Student: The target is a helix-turn-helix transcriptional regulator from Bacteroides: MDWNFISTVKRHVENNIDNQSFNVETLCSLMGMSRTSFYNKLKSLTDQAPADYIRLIRLEYAIRLLKEGEHNITEISEMTGFNDARYFRQVFKKHFNVSPSQYGKKIREHR

The starting nanobody, numbered sequentially along its chain, is: QVQLVESGGGLVQPGRSLRLSCAASGYNISLVAMAWYRQAPGKQRELVASIGVSGKTKYADSVKGRFTISRDNGKNTVYLQMNSLKPEDTAVYYCNVFGFDYWGQGTQVTVSS

Folding the sequences together gives this model.
């Protein structure tokens, strides 16, 4: 199994996780690919547009920060590159069915 | 908390069928691609099949025509229908949110006479 493309994409996004200016163009440049080539390959592998995929990686990272319990929700949204904590909460809830606050509380309760 | 729970594995004779299920909780699988992987003893985990948000499917060459991945978003569940099973299909089968570190604990499939 070859994870090289996906692993490389994730590494680039995570290395820039708190950079709110990081976008699809930056990612394409880091990957050494045209926007069209990158879009087609990523869509073929993940069925996701690049911007959506970056957002998913940011949400995955946010879960790790929530498990640590060291930061409030506004801090986590900033640390994961979201410009707007309200938007972060909405996107998080859409994927995880609970608010980030509820998710963090649930994990720390060990139940 | 994200949980993926595989079921439906077992011991079967060559040529028979099994249907694996992966029930997800704490995550909305309708928004992401889902995958089945397998790992045989002493081998690396390999991608078997994936299904996208749009329903588009992909298969490893070794299982094309024999295995079918499907999803039921209403039940938050992914399936793997495994037909014409061969001894080389023997492995632990894992459900995964494709491209992300959300994995089940796996279900054993053993194909032997």
């Amino acid at each position: 199994m070859d994870w090289n493309f996906i692993s490389t994409v994730k590494r680039h996004v995570e290395n820039n996780i708190d950079n709110q200016s990081f976008n699809v163009e930056t990612l394409c440049s880091l990957m050494g690919m045209s926007r069209t080539s990158f879009y087609n390959k990523l869509k073929s592998l993940t069925d996701q547009a690049p911007a959506d995929y970056i957002r998913l990686i940011r949400l995955e990272y946010a879960i790790r920060l929530l498990k640590e319990g060291e930061h409030n929700i506004t801090e986590i949204s900033e640390m994961t590159g979201f410009n707007d904590a309200r938007y972060f909460r909405q996107v998080f809830k859409k994927h995880f069915n609970v608010s980030p606050s509820q998710y963090g509380k649930k994990i720390r309760e060990h139940r | 908390q994200v949980q993926l729970v595989e079921s439906g594995g077992g011991l079967v004779q060559p040529g028979r069928s099994l249907r694996l299920s992966c029930a997800a909780s704490g995550y909305n699988i309708s928004l992401v691609a889902m995958a089945w992987y397998r790992q045989a003893p002493g081998k690396q985990r390999e991608l078997v099949a994936s299904i996208g948000v749009s329903g588009k499917t992909k298969y490893a060459d070794s299982v094309k025509g024999r295995f079918t991945i499907s999803r039921d978003n209403g039940k938050n569940t992914v399936y793997l229908q495994m037909n014409s099973l061969k001894p080389e299909d023997t492995a632990v089968y894992y459900c995964n949110v494709f491209g992300f570190d959300y994995w089940g604990q796996g279900t054993q499939v053993t194909v032997s006479s």

Tutor: Every structure and outcome here comes from a computed prediction, not from an experiment.

Student: Would you expect Gly26 to Ala with Leu31 to Lys to help this binder engage the target? In CDR1, Gly26 grazes target His95, Phe96 and Asn97, while Leu31 rests against target Lys94 and His95 and hydrogen-bonds through its backbone to target Gln48.

Tutor: No, the pair is predicted to hinder engagement severely, leaving no reliable binding pose. A positive charge beside target Lys94 may be unwelcome, though either mutation could be responsible.

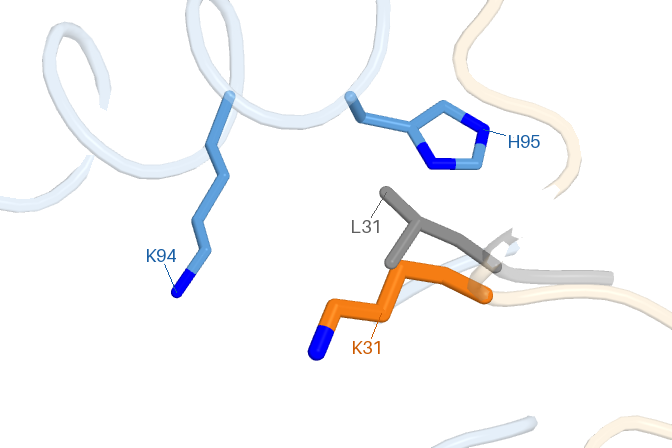
Leu31 to Lys beside target Lys94 and His95, with the old side chain gray, the new one orange and target residues blue. In every panel, a dashed line is a polar contact in that particular model; the text follows the consensus of the predictions, so the two can differ.

Student: Following Gly52 to Asn and Ser54 to Gly in CDR2, how does the candidate compare with the parent sequence, our best so far? Gly52 brushes target Asp47, which Ser54 hydrogen-bonds through both backbone and side chain.

Tutor: It is predicted to bind far worse. Asn52 lies against target Asp47, but both bonds from position 54 vanish, along with some contacts elsewhere. Losing that polar attachment may contribute.

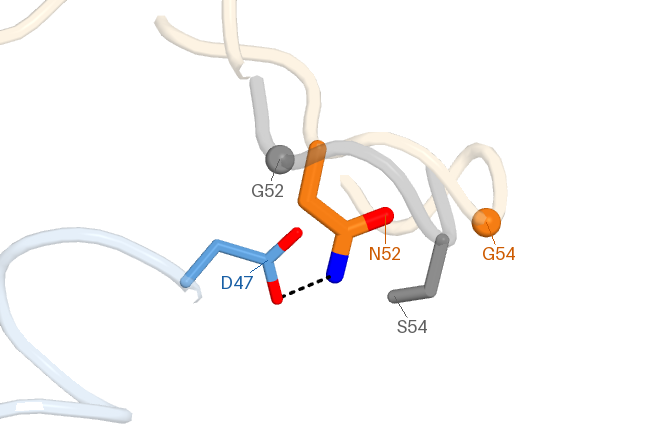
Gly52 to Asn and Ser54 to Gly beside target Asp47.

Student: Is the candidate with Val53 to Asn and Gly99 to His predicted to bind more tightly or more loosely? Both old residues use backbone hydrogen bonds: Val53 to target Asp47, and Gly99, in CDR3, to target Lys10 and Tyr53.

Tutor: Neither; predicted binding is about the same, so the parent sequence stays. Asn53 adds a hydrogen bond to target Gln48, while His99 only skims glycine's former partners. Gain and loss may cancel.

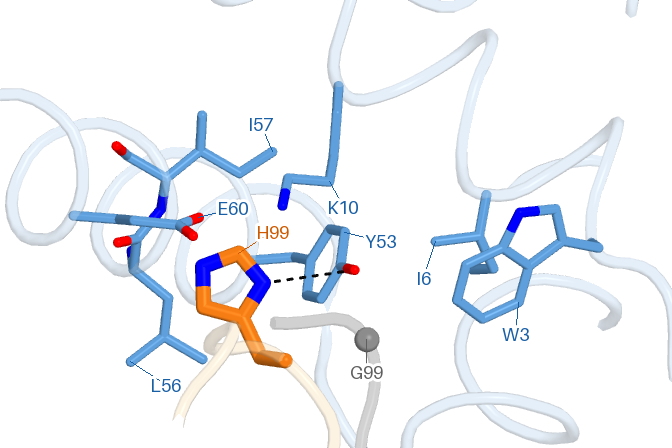
Gly99 to His among target residues including Trp3, Lys10 and Tyr53.

Student: Is Gly52 to Tyr with Phe100 to Ile expected to be worse for binding? Gly52 sits lightly by target Asp47, and Phe100, in CDR3, presses against target Tyr53, Leu56, Ile57 and Glu60.

Tutor: Yes, far worse in the prediction, with no dependable pose. Tyrosine might crowd CDR2, or isoleucine might fit the helical surface poorly; the effects aren't separated.

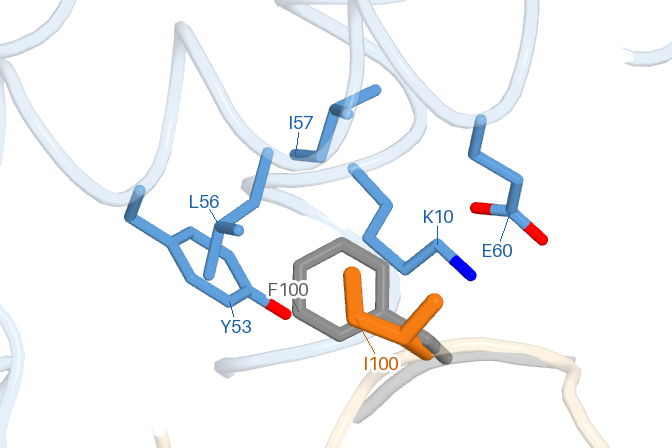
Phe100 to Ile near target Tyr53, Leu56, Ile57 and Glu60.

Student: Should Phe100 to Asn with Tyr102 to His be avoided? Phe100 covers that same patch, and Tyr102 grazes target Glu60, Ile63 and Phe96.

Tutor: Yes, predicted binding drops sharply, and the binder's placement becomes uncertain. Polar asparagine probably suits target Leu56 and Ile57 poorly, although His102 may share the blame.

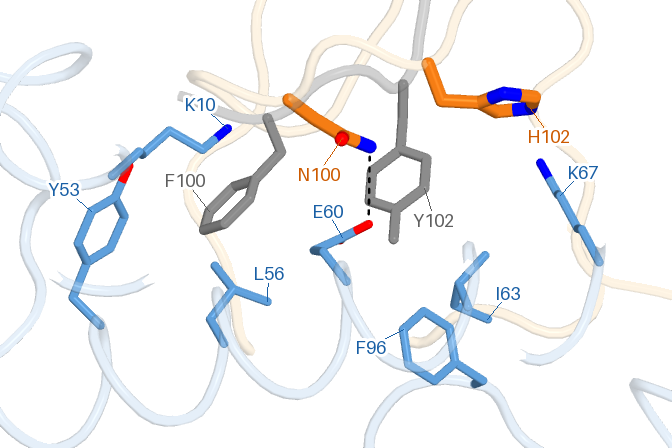
Phe100 to Asn and Tyr102 to His near target Tyr53, Leu56, Glu60 and Phe96.

Student: Leu31 to Glu alone, where leucine leans on target Lys94 and His95: good idea or bad?

Tutor: Bad idea; computed binding falls steeply, and no clear pose emerges. Even a charge opposite to the target lysine's fails here, suggesting that leucine's nonpolar contact with the lysine's carbon chain and the histidine ring matters more.

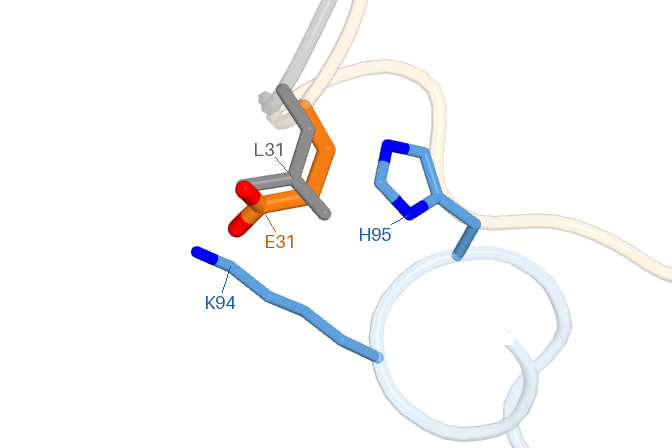
Leu31 to Glu beside target Lys94 and His95.

Student: Would you expect Ala33 to Leu with Phe100 to Leu to help? Ala33, in CDR1, scarcely reaches target Thr46 and Gln48; Phe100 covers target Tyr53, Leu56, Ile57 and Glu60.

Tutor: Yes, it is predicted to help, and this candidate becomes the parent sequence. Leu33 settles against target Thr46, while Leu100 keeps all of phenylalanine's partners except Tyr53. Better nonpolar fit at either site may outweigh losing binder Tyr37's contact with target Trp3 and Gly99's bond to target Lys10.

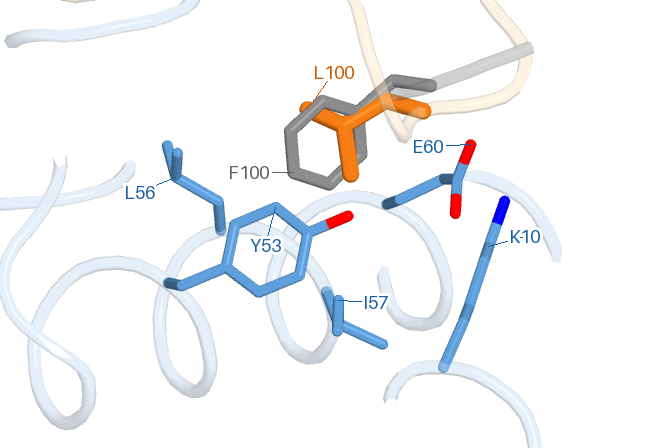
Phe100 to Leu near target Tyr53, Leu56, Ile57 and Glu60.

Student: Following Lys56 to Asn and Gly99 to Leu, how does modelled binding compare? Lys56, in CDR2, has no stable contact, and Gly99's backbone bonds to target Tyr53.

Tutor: It is predicted to be worse, so this pair is set aside. Leu99 meets target Tyr53 and Leu56, its backbone bond switches to target Lys10, and binder Tyr102 leaves target Phe96. In this setting, the added bulk may shift CDR3 unfavorably.

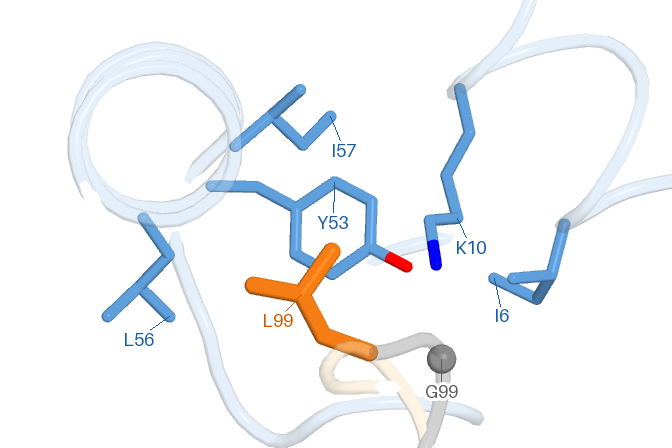
Gly99 to Leu near target Lys10, Tyr53 and Leu56.

Student: Is the candidate with Leu33 to Asn and Gly99 to Leu expected to bind more tightly or more loosely? Leu33 lies against target Thr46, and Gly99 still bonds to target Tyr53.

Tutor: More tightly, by prediction, and both mutations carry forward. Asn33 hydrogen-bonds to the backbone of target Thr46. Leu99 keeps the backbone bond and nestles among target Trp3, Ile6, Thr46 and Tyr53, while binder framework residue Leu47 also reaches that tryptophan. Leu99 sits differently than in the previous candidate, so its value probably depends on its neighbors.

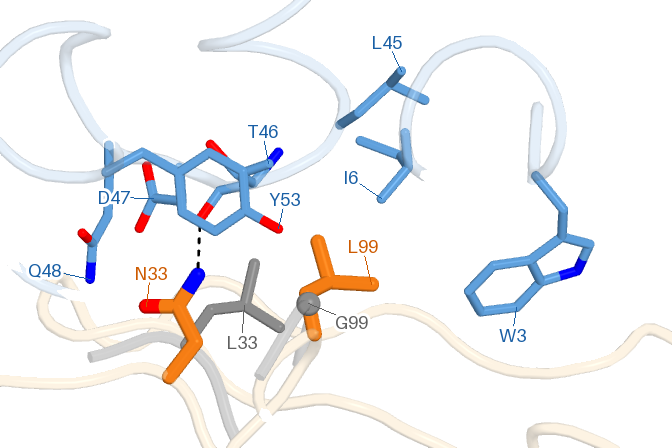
Gly99 to Leu and Leu33 to Asn near target Trp3, Ile6, Thr46 and Tyr53.

Student: Is Leu31 to His with Val32 to Asn predicted to be worse for binding? Leu31 contacts target Lys94 and His95, and Val32 contacts target Leu56.

Tutor: Yes, much worse as modelled. His31 keeps both partners, but Asn32 hardly reaches target Leu56, and Leu99 loses its bond to target Tyr53. Making these hydrophobic CDR1 positions more polar plausibly loosens the fit.

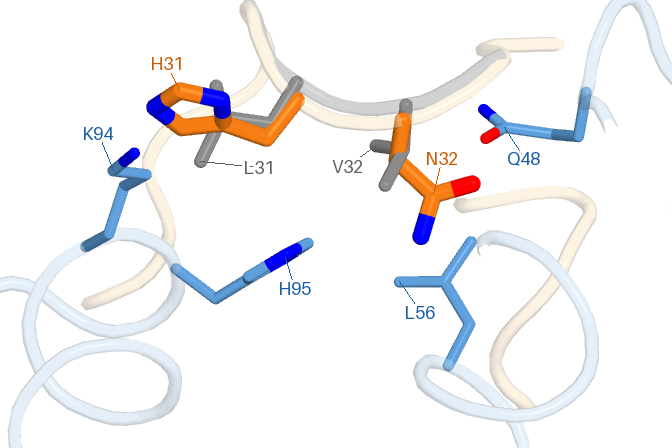
Leu31 to His and Val32 to Asn near target Gln48, Leu56, Lys94 and His95.

Student: Should Lys56 to Asn on its own be avoided? The lysine now just brushes target Asp47.

Tutor: No, it boosts predicted binding and joins the parent sequence. Asn56 also only brushes target Asp47, but binder Asn33 gains a bond to that residue's backbone, while binder Ser54 loses a bond to the aspartate. The benefit may be indirect; the contacts don't clearly explain it.

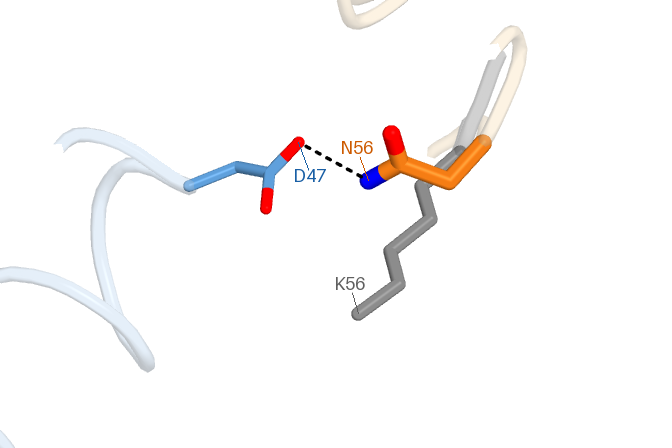
Lys56 to Asn beside target Asp47.

Student: Leu99 to Ile: good idea or bad? The leucine sits among target Trp3, Ile6, Thr46 and Tyr53.

Tutor: Bad idea; predicted binding drops a long way. Ile99 contacts target Leu56 and Ile57 instead, and binder Leu47 loses target Trp3. Isoleucine is equally large but branches nearer the backbone, so shape probably matters as well as hydrophobicity.

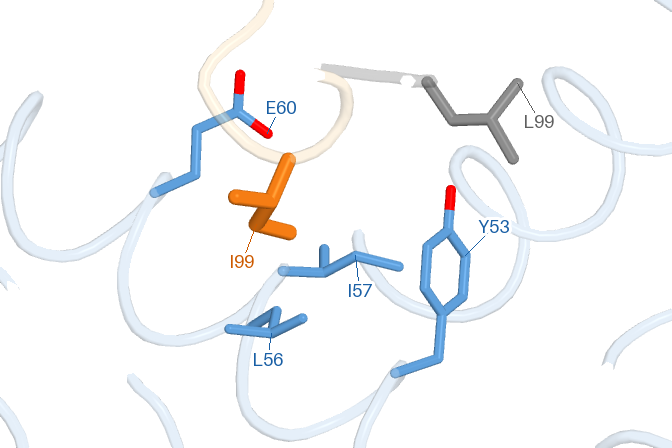
Leu99 to Ile, with the old binder laid onto the new pose, near target Tyr53, Leu56, Ile57 and Glu60.

Student: Would you expect Leu99 to Phe to help at that same site?

Tutor: No, it is predicted to hinder engagement greatly. Of leucine's partners, Phe99 retains only target Tyr53, and without the backbone bond. The rigid ring may be too broad to sit where leucine does.

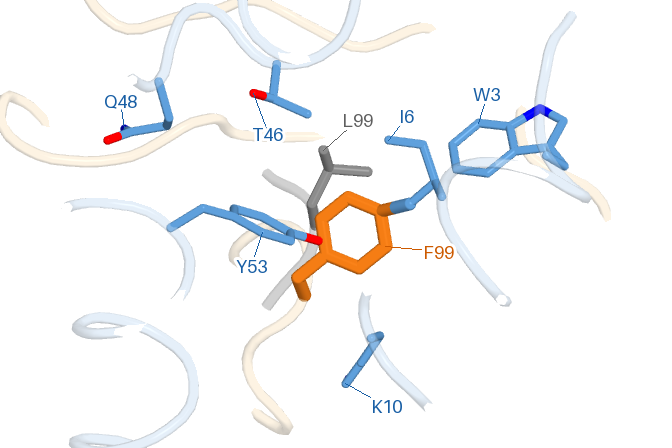
Leu99 to Phe near target Trp3, Ile6, Thr46 and Tyr53.

Student: Following Gly52 to Tyr and Leu99 to Tyr, how does the candidate compare? Gly52 grazes target Asp47, and Leu99 occupies the site by target Trp3 and Tyr53.

Tutor: Predicted binding is far worse, with no trustworthy pose to inspect. Both mutations add bulky rings, so crowding at either position is plausible.

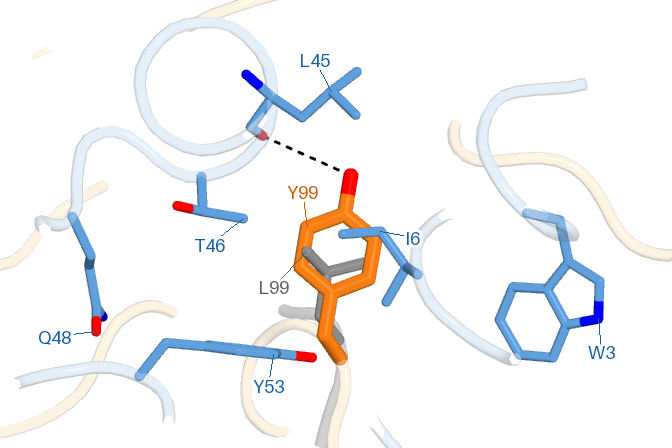
Leu99 to Tyr near target Trp3, Ile6, Thr46 and Tyr53.

Student: With Gly52 to Ser, at that glancing contact with target Asp47, is the candidate predicted to bind more tightly or more loosely?

Tutor: More tightly in the prediction, making this the new parent sequence. Ser52 rests against target Asp47 and hydrogen-bonds to it. Serine seems small enough to fit while offering the carboxylate a hydroxyl.

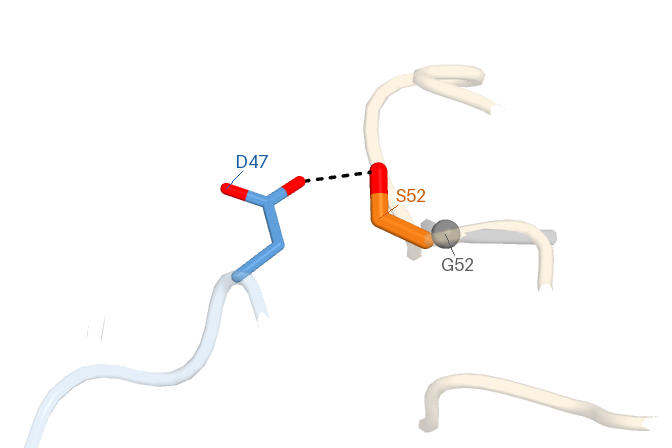
Gly52 to Ser beside target Asp47.

Student: Is Tyr102 to Val expected to be worse for binding? This CDR3 tyrosine now lies against target Glu60.

Tutor: Yes, it is predicted to be worse. Val102 makes no lasting target contact, probably because it is too short to span the gap.

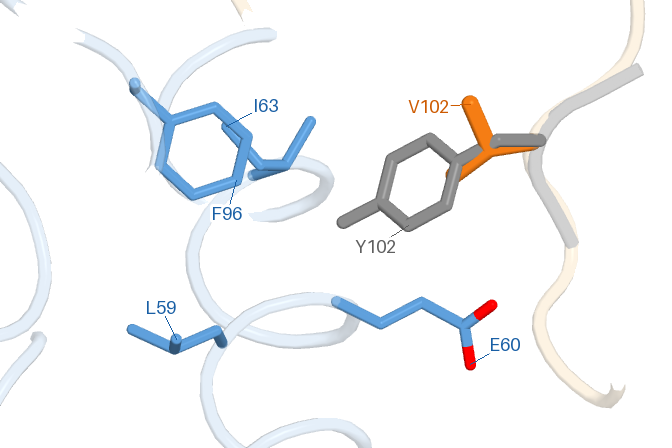
Tyr102 to Val near target Leu59, Glu60, Ile63 and Phe96.

Student: Should Tyr27 to Phe be avoided? This CDR1 ring rests on target His95 and Phe96.

Tutor: Yes, computed binding drops drastically, and the pose becomes unreliable. Only a hydroxyl is removed, so it appears important, but it makes no steady hydrogen bond to the target in the parent sequence. The contacts leave this unexplained.

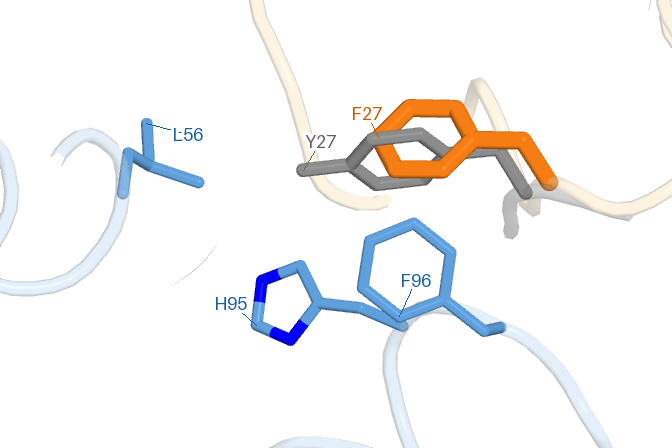
Tyr27 to Phe near target Leu56, His95 and Phe96.

Student: Gly26 to Asp with Ser52 to Gly: good idea or bad? Gly26 skims target His95, Phe96 and Asn97, and Ser52 bonds to target Asp47.

Tutor: Bad idea; predicted binding drops. Asp26 still only skims its neighbors, while binder positions 52 and 56 both lose hydrogen bonds to target Asp47. Undoing the serine's earlier gain could account for this, leaving Asp26's own effect unclear.

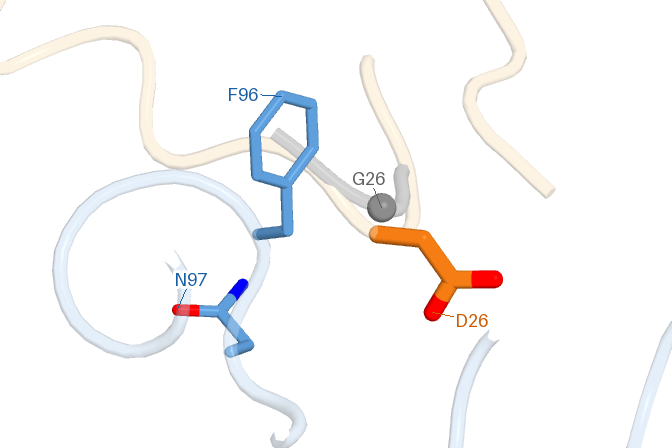
Gly26 to Asp beside target Phe96 and Asn97.

Student: Would you expect Lys58 to Gly with Phe98 to Tyr to help? Lys58, in CDR2, hydrogen-bonds to the backbone of target Ser44, and Phe98, in CDR3, contacts target Met1 and Thr46.

Tutor: No, it is predicted to hinder engagement badly. Gly58 loses touch with the target, Tyr98 only grazes target Leu45, and binder Asn33 loses its bond to target Asp47. The missing lysine, the added hydroxyl or both may be responsible.

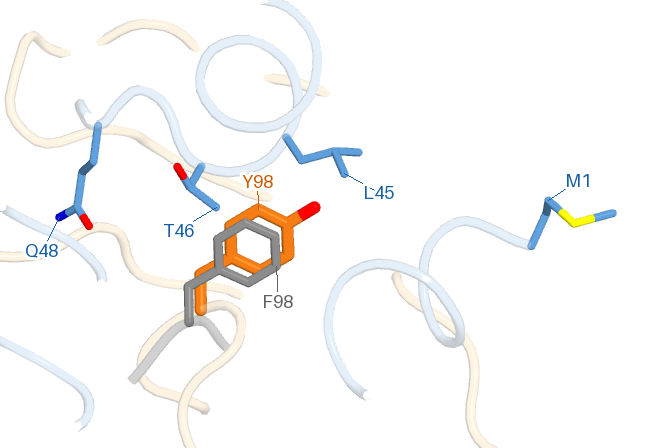
Phe98 to Tyr near target Met1, Leu45, Thr46 and Gln48.

Student: Which candidate is best overall?

Tutor: The one that differs from the start by Ala33 to Asn, Gly52 to Ser, Lys56 to Asn, Gly99 to Leu and Phe100 to Leu. It is predicted to bind far better than the starting nanobody, with a confidently modelled interface: QVQLVESGGGLVQPGRSLRLSCAASGYNISLVNMAWYRQAPGKQRELVASISVSGNTKYADSVKGRFTISRDNGKNTVYLQMNSLKPEDTAVYYCNVFLLDYWGQGTQVTVSS

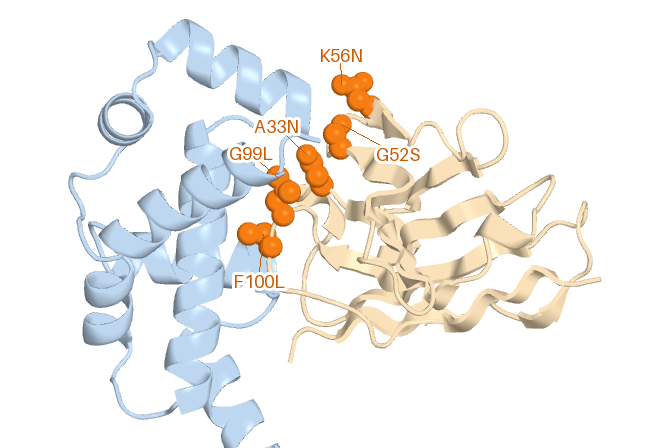
The final complex, with the target pale blue, the binder pale orange and side chains that differ from the start as orange spheres.

Student: What does this target want from a binder?

Tutor: The predictions favor well-shaped hydrophobic side chains against its helices. In CDR3, that means Leu99 among target Trp3, Ile6, Thr46 and Tyr53, Leu100 on target Leu56 and Ile57, and Tyr102 reaching target Glu60. In CDR1, they favor keeping Tyr27 and Leu31 against target Lys94 to Phe96, with Val32 on target Leu56.

Around target Asp47, they favor small hydrogen-bonding side chains: binder Asn33, Ser52 and Asn56. Binder Lys58 and Phe98 look worth keeping, though they change only as a pair.

They disfavor isoleucine or phenylalanine at binder position 99, glutamate at 31, phenylalanine at 27 and valine at 102. Bulk at 52 and polar residues at 32 or 100 also look risky, but that evidence comes only from paired mutations.